# Reading a nanobody interface, edit by edit

The starting design is a nanobody (VHH) of 117 residues, modelled against a head-tail adaptor protein from Hyphomicrobiales.

Target: MTRPGNFDRVIILERLTKVVQPSGSVKEQWQPLATVRAALIQKSATELLTGFGEEESGTTLFHMHYFAGLTTADRVSYSGTPYDLKEITEIGRRRGLILKATAST

Starting design: QVQLQESGGGLVQPGGSLRLSCAASGSISDNTIVGWYRQAPGKQREPVAISITESYIRYAEPVKGRFTISRDNAQNKVYLQMNSLKPEDTAVYYCWLAPFYSDDGSWGQGTQVTVSS

Here is the predicted structure of the unmutated complex.
Amino acid sequence: MTRPGNFDRVIILERLTKVVQPSGSVKEQWQPLATVRAALIQKSATELLTGFGEEESGTTLFHMHYFAGLTTADRVSYSGTPYDLKEITEIGRRRGLILKATAST
Amino acid sequence: QVQLQESGGGLVQPGGSLRLSCAASGSISDNTIVGWYRQAPGKQREPVAISITESYIRYAEPVKGRFTISRDNAQNKVYLQMNSLKPEDTAVYYCWLAPFYSDDGSWGQGTQVTVSS
């Protein structure tokens, strides 16, 4: 037990919300939901996903503590880059999440 | 370093089934990636199935619908159920596991599967 998983990265969970503009019009803007600690799952596992018919090279898997209500309509900002959430998988019973994400270009 | 030992290989006729087992010397947890790879003679080792978590599972296209990976974390076991076997499934099958955050993956010794009439 000398080497537990370290959530050594910081990510921002973001949600698209409606914001009234100065003109009176309504636009959707990304707003922060939370800043959380996460870990990156090892690259060999993410590289294998491309070989299984998942055609999104550059897939990143984030591991974090459980967070209620997150959906694939939300996104992750990591090191200033937005990532589209493609899949959210729960670990255990409300213990953690795996976020499958790809960088938005 | 976790040690892995595969078993359950053998000779089987086309259309048959086999269940491979992989015993791990250390703990398998929800934070352990497990997988099965295979290597036919003269070919590169290729992925067959991967289980990131018990619910995040992927299969290589040639085996989809025929093979099922599973695990029993309490018994430190990983399984590969192989149904509707074909001659092209002939290979040495290896189990593999690694923690989420470490490049310290471990390979088994391999078990031969031969599908022949």

Numbering runs sequentially along each chain, not by an antibody scheme. Every structure and effect on binding here is a computed estimate, presumably reasonable but never measured.

The binder's Tyr37, Pro47, Ile50 and Ala60 cover a target helix at Leu48 and Phe52. In CDR2, Tyr56 lies against target Leu49, Leu61, Thr89 and Ile98, while Arg58 forms salt bridges with target Glu54 and Glu87. In CDR1, Asp30 pairs with target Arg95. In CDR3, Phe100 sits among target Ile41, His63, Ile91 and Ile98, its backbone hydrogen-bonded to that of target Gln42, and Tyr101 hydrogen-bonds to target His63.

## Round 1

Q: The Y56F/P99G variant and the starting design are predicted to bind about equally. True or false?

A: False; the variant is predicted to bind better, and becomes the best design so far. Phe56 keeps tyrosine's contacts with target Leu49, Leu61, Thr89 and Ile98, so the hydroxyl seems dispensable on this mostly nonpolar patch. Gly99 retains the backbone hydrogen bond to target Gln42 and may let the loop relax. Either edit could be responsible.

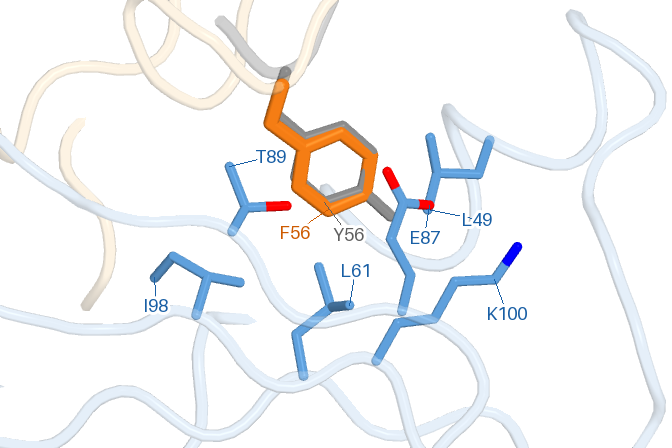
Y56F beside target Leu49, Leu61, Thr89 and Ile98, with the old side chain gray, the new one orange and target residues blue. Each close-up shows one of several predicted models, with close polar atoms joined by dashes; only those that persist from model to model count as bonds in the text.

## Round 2

Q: Is predicted binding gained or reduced with S55G/D103E?

A: Gained, and both edits carry forward. Gly55 gives up serine's hydrogen bond to the backbone of target Glu90. Glu103, like the aspartate, only grazes target Gln42, though it now also brushes Ser44. The contacts do not explain the gain.

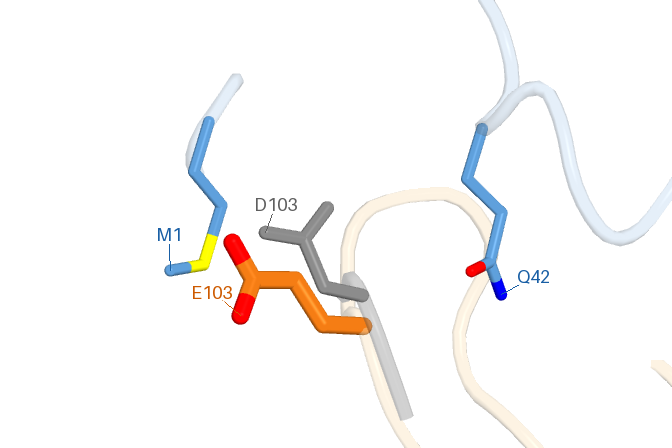
D103E near target Met1 and Gln42.

## Round 3

Q: Is the I50Y/T53I/F56L/G99D variant modelled to bind more tightly than the best design so far?

A: No, far less tightly, and it is dropped. No reliable placement emerges, so we know only what is disturbed: Ile50 on target Leu48 and Phe52, Thr53 on target Ile91 and Ile98, the Phe56 patch, and Gly99 beside target Gln42. The blame cannot be divided.

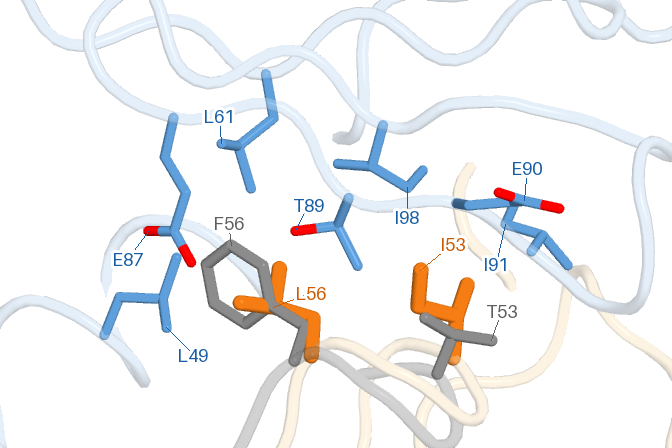
F56L and T53I with target Leu49, Leu61, Thr89, Ile91 and Ile98.

## Round 4

Q: Is T53V/F100W a neutral change for predicted binding?

A: No, it is detrimental, and is not kept. Val53 holds target Ile98 but loses Ile91. Trp100 keeps phenylalanine's contacts and reaches that same Ile91, while the binder's Asp30 slips off it. Perhaps the larger ring crowds its neighbors; touching more residues need not mean fitting better.

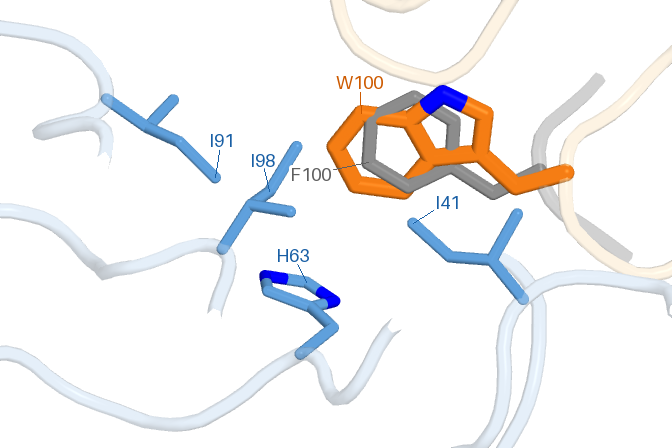
F100W among target Ile41, His63, Ile91 and Ile98.

## Round 5

Q: Would I52V/Y59L/Y101A/S102A be expected to raise or lower binding?

A: Lower it, most likely by a lot, so it is set aside. Positions 52 and 59 make only glancing contact before and after. Ala101, however, loses tyrosine's packing on target Arg3, Ala39 and Leu40 and its hydrogen bond to His63. Position 102 loses its backbone bond to target Gln42, and the binder shifts. The CDR3 losses are the likelier cause.

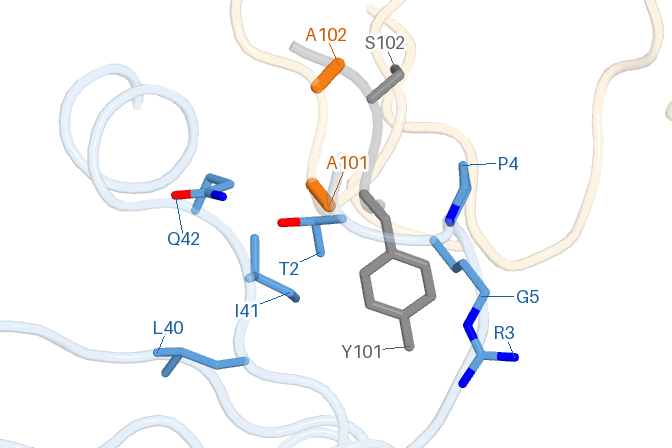
Y101A and S102A near target Arg3, Leu40, Ile41 and Gln42.

## Round 6

Q: R58H/F100M and the best design so far are predicted to bind about equally. True or false?

A: False; predicted binding is far worse, and neither edit stays. His58 hydrogen-bonds to target Glu87, but being shorter and mostly uncharged, it forfeits arginine's salt bridges to Glu54 and Glu87. Flexible Met100 keeps target Ile41 and His63 but loses Ile98. Both losses may matter.

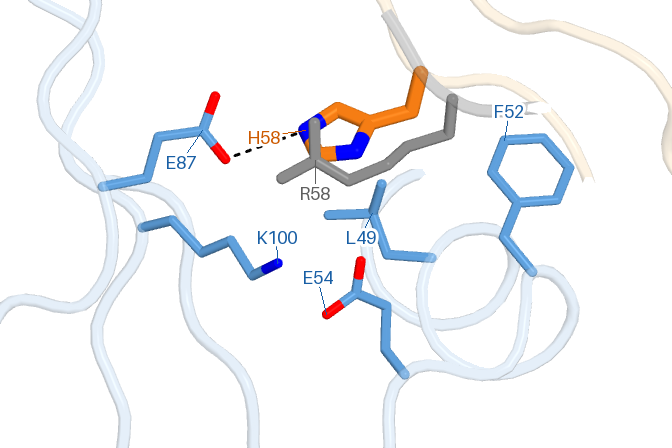
R58H with target Phe52, Glu54, Glu87 and Lys100.

## Round 7

Q: Is predicted binding gained or reduced with I52F/Y59R?

A: Neither; it is about unchanged, and the best design so far stands. Phe52 in the binder rests against target Ala45, Leu49 and Leu61, where isoleucine made only light contact. Arg59 skims target Phe52, as tyrosine did. The extra packing brings no evident benefit, unless the other edit cancels it.

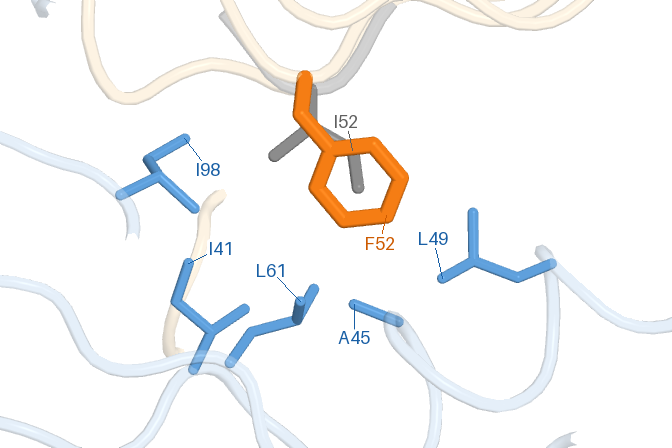
I52F beside target Ala45, Leu49 and Leu61.

## Round 8

Q: Is the T53I/G99Q/F100H variant modelled to bind more tightly than the best design so far?

A: No, less tightly, and it is discarded. Ile53 trades target Ile91 for His63. Gln99 loses the backbone bond to target Gln42, and His100 only brushes target Ile41 and Gln42. A polar ring probably suits this greasy site poorly, and a new salt bridge from binder Glu54 to target Arg95 does not rescue the variant.

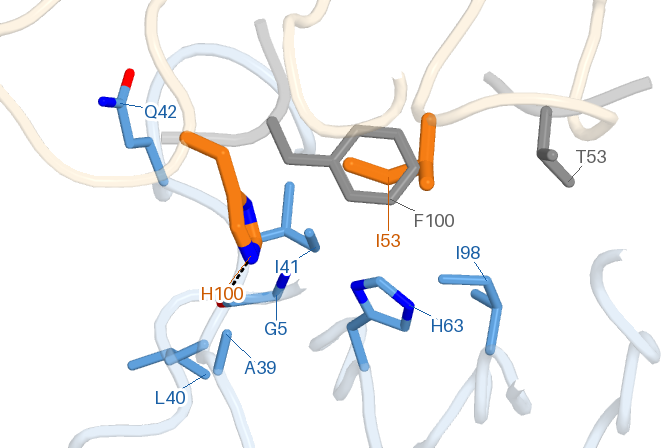
F100H and T53I with target Ile41, Gln42, His63 and Ile98.

## Round 9

Q: Is G99R/Y101G neutral for predicted binding?

A: No, it is strongly detrimental, and is left behind. Arg99 makes no lasting contact, and Gly101 has no ring to lay on target Ala39 or hydroxyl to offer His63. Even the unedited Phe100 loses its backbone bond to target Gln42, suggesting that its neighbors hold it in register.

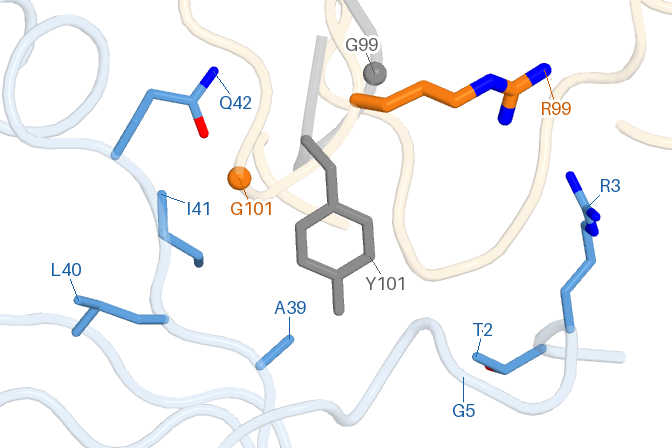
Y101G and G99R near target Ala39, Leu40, Ile41 and Gln42.

## Round 10

Q: Would D30N/I52Y/Y101R be expected to raise or lower binding?

A: Lower it sharply, most likely, and the variant is dropped. The model finds no trustworthy pose. Asn30 lacks the charge that paired with target Arg95, Tyr52 adds bulk at a lightly touching position, and Arg101 replaces the ring that lay on target Arg3 and Ala39. Any of these could contribute.

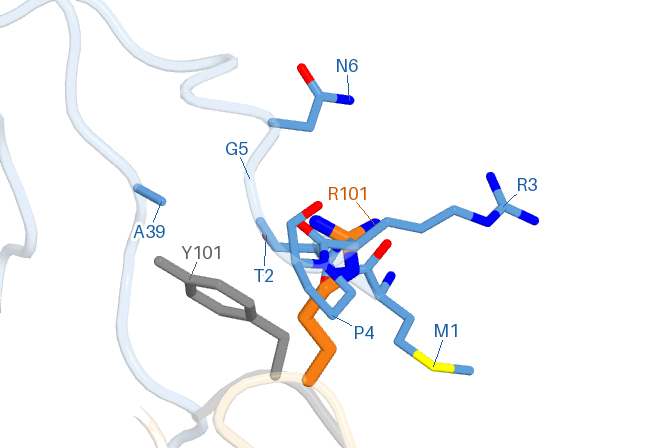
Y101R, laid onto the earlier design's pose, near target Arg3, Asn6 and Ala39.

## Round 11

Q: N31R/T53A/G105E and the best design so far are predicted to bind about equally. True or false?

A: False; the variant is predicted to bind better and takes over. Arg31 leans on target His63, which asparagine only grazed, despite the like charge of target Arg95 nearby. Ala53 draws back from target Ile91 and Ile98, while the binder's Phe100 gains Ile91 and Phe56 gains Ile98. A smaller residue may let those rings settle, though no edit is isolated. Position 105 stays clear of the target.

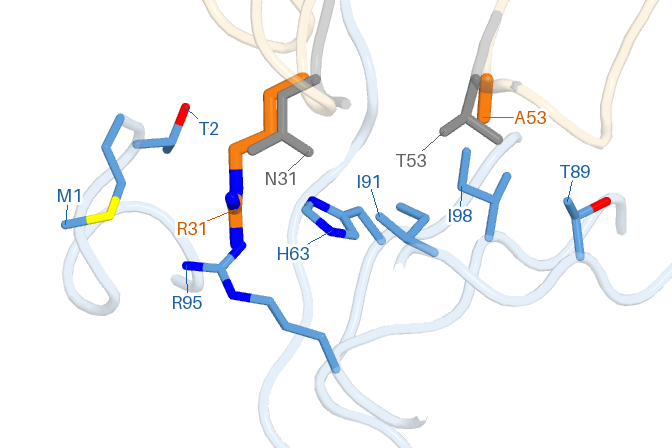
T53A and N31R with target His63, Ile91, Arg95 and Ile98.

## Round 12

Q: Is predicted binding gained or reduced with R58Y/Y101F/D104N?

A: Greatly reduced, so the edits are not kept. Tyr58 lies against target Leu49, Phe52 and Glu54 but cannot form arginine's salt bridges. Phe101 still covers target Ala39 and His63, without the hydroxyl that bonded to His63. Position 104 has no stable contact either way. Packing apparently cannot replace the lost polar interactions.

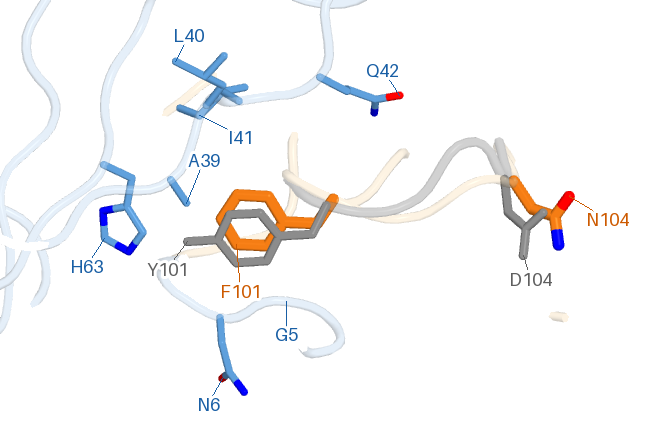
Y101F and D104N with target Gly5, Asn6, Ala39 and His63.

## Round 13

Q: Is the Y59N/F100Y variant modelled to bind more tightly than the best design so far?

A: No, less tightly, and it is set aside. Position 59 still only skims target Phe52. Tyr100 gains target Ala39 and a hydrogen bond to His63, but leaves Ile91 and Ile98. Accommodating the hydroxyl plausibly pulls the ring from its nonpolar partners.

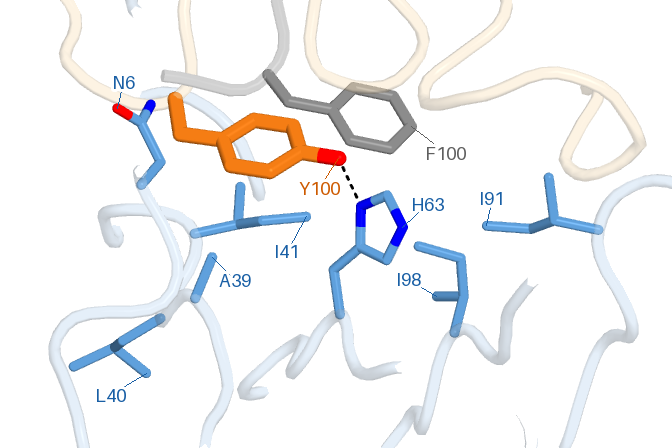
F100Y among target Ala39, Ile41, His63, Ile91 and Ile98.

## Round 14

Q: Is G55R/A98S/S102T/E105K neutral for predicted binding?

A: No, it is beneficial, and all four edits carry forward. Arg55 hydrogen-bonds to the backbone of target Gly92, which glycine did not reach. Ser98 adds a hydrogen bond to target Gln42, where alanine had no stable contact, and Thr102 firms a light touch on Gln42 into a backbone bond. Lys105 merely brushes target Ser44. The new hydrogen bonds are a plausible shared explanation.

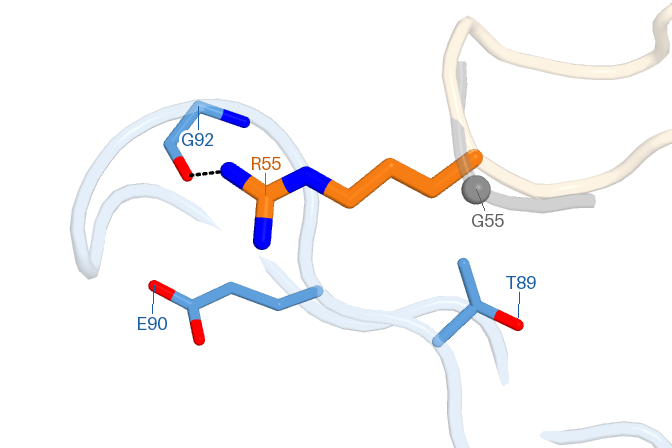
G55R beside target Thr89, Glu90 and Gly92.

## Round 15

Q: Would F56D/F100V be expected to raise or lower binding?

A: Lower it, most likely by a wide margin, and it is discarded. No dependable pose is found. Asp56 brings a charge to the position that covered target Leu49, Leu61 and Ile98, and Val100 is probably too short to span target Ile41, His63 and Ile91.

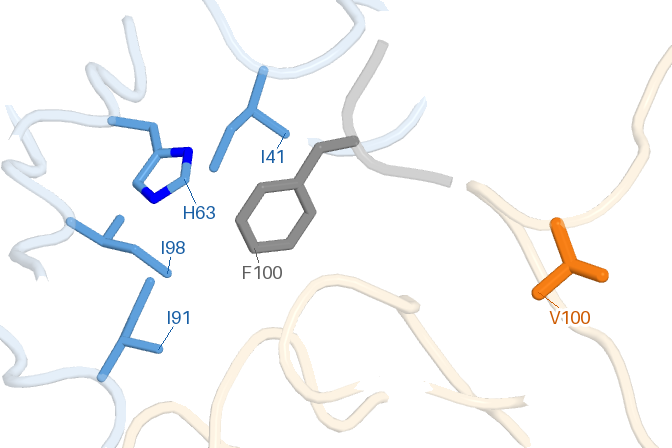
F100V, laid onto the earlier design's pose, with target Ile41, His63, Ile91 and Ile98.

## Round 16

Q: R55N/F56Q and the best design so far are predicted to bind about equally. True or false?

A: False; predicted binding is far worse, and neither edit stays. Asn55 keeps the bond to target Gly92, and both new residues hydrogen-bond to the backbone of target Glu90. But Gln56 abandons target Leu49, Leu61 and Ile98, and the binder's Arg58 loses its salt bridge to target Glu54. The added hydrogen bonds seem poor compensation.

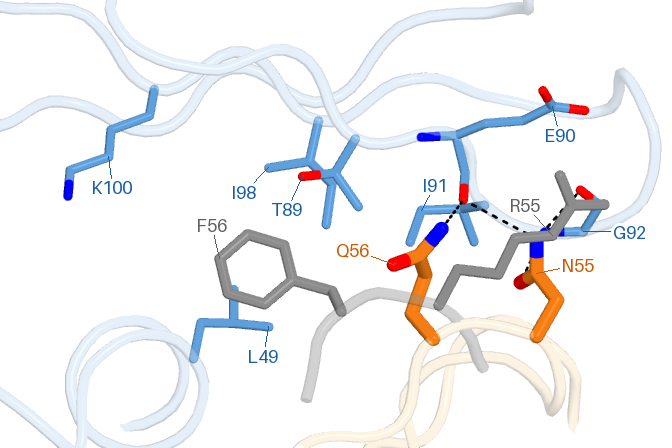
F56Q and R55N with target Leu49, Thr89, Glu90, Gly92 and Ile98.

## Round 17

Q: Is predicted binding gained or reduced with Y101H/T102I?

A: Reduced, and the variant is dropped. Ile102 preserves the backbone bond to target Gln42. His101 stays on target Ala39 but loses Asn6, and bonds to the backbone of Leu40 instead of to His63. The shorter reach at 101 is the more visible suspect.

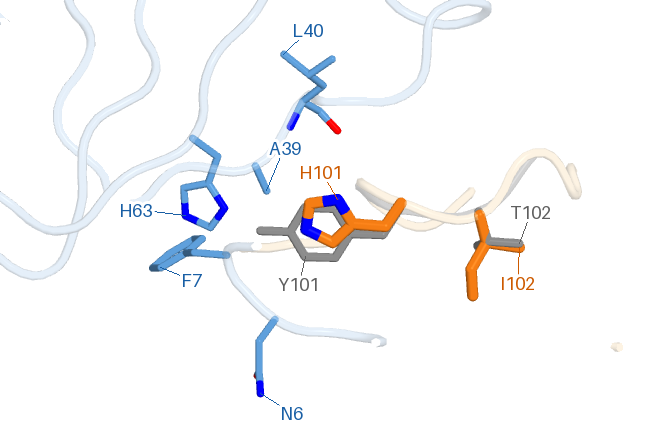
Y101H and T102I near target Asn6, Ala39, Leu40 and His63.

## Round 18

Q: Is the R55I/F100N variant modelled to bind more tightly than the best design so far?

A: No, far less tightly, and it is not kept. Ile55 exchanges the bond to target Gly92 for packing on Thr89 and Ile91. Small, polar Asn100 loses the entire phenylalanine site and the backbone bond to target Gln42, only grazing Pro4 and Gly5. The binder shifts, probably for want of that anchor.

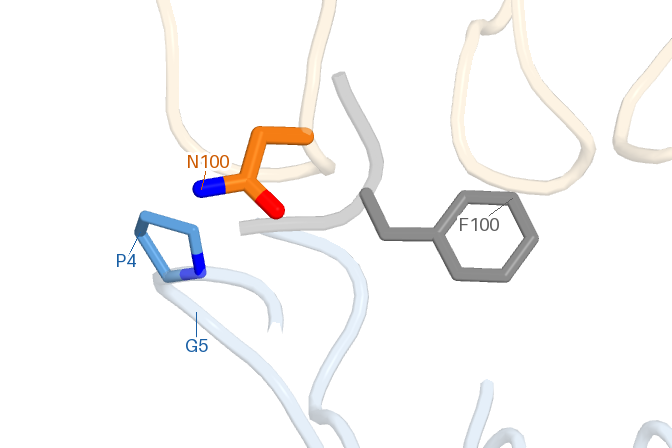
F100N near target Pro4 and Gly5, with the earlier binder laid onto the variant's pose.

## What this target wants

The overall best is the round 14 design, which has a confidently modelled interface and is predicted to bind far better than the start. It carries N31R/T53A/S55R/Y56F/A98S/P99G/S102T/D103E/G105K.

Final design: QVQLQESGGGLVQPGGSLRLSCAASGSISDRTIVGWYRQAPGKQREPVAISIAERFIRYAEPVKGRFTISRDNAQNKVYLQMNSLKPEDTAVYYCWLSGFYTEDKSWGQGTQVTVSS

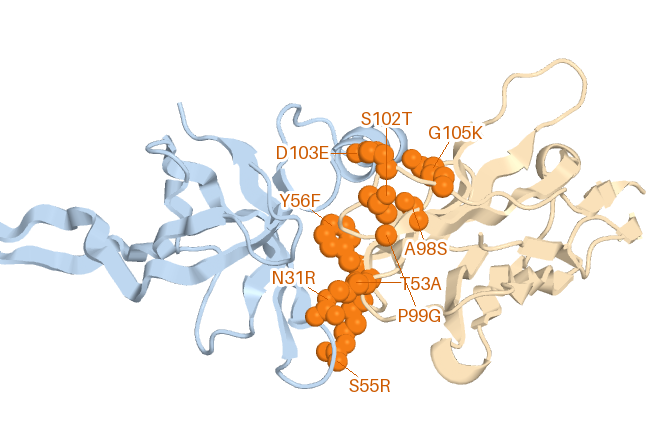
The final complex, with the target pale blue, the binder pale orange and side chains that differ from the start as orange spheres.

Because the edits come in groups, preferences at single positions are inferences. The predictions favor phenylalanine at binder position 56, over target Leu49, Leu61 and Ile98, and at 100, among target Ile41, His63, Ile91 and Ile98. They favor Tyr101, whose hydroxyl reaches target His63, and Arg58, whose charge meets target Glu54 and Glu87.

Around these anchors, they favor small residues at 53 and 99, and hydrogen bonds to target Gln42 from Ser98 and the CDR3 backbone. The best design also keeps binder Ile50 on the target helix and Asp30 paired with target Arg95, and adds Arg31 on target His63, Arg55 at target Gly92 and Glu103 bonded to target Ser44.

On these predictions, avoid polar or smaller replacements at 56 and 100, a larger ring at 100, long side chains at 99, and any trade that costs the charge at 58 or the tyrosine at 101.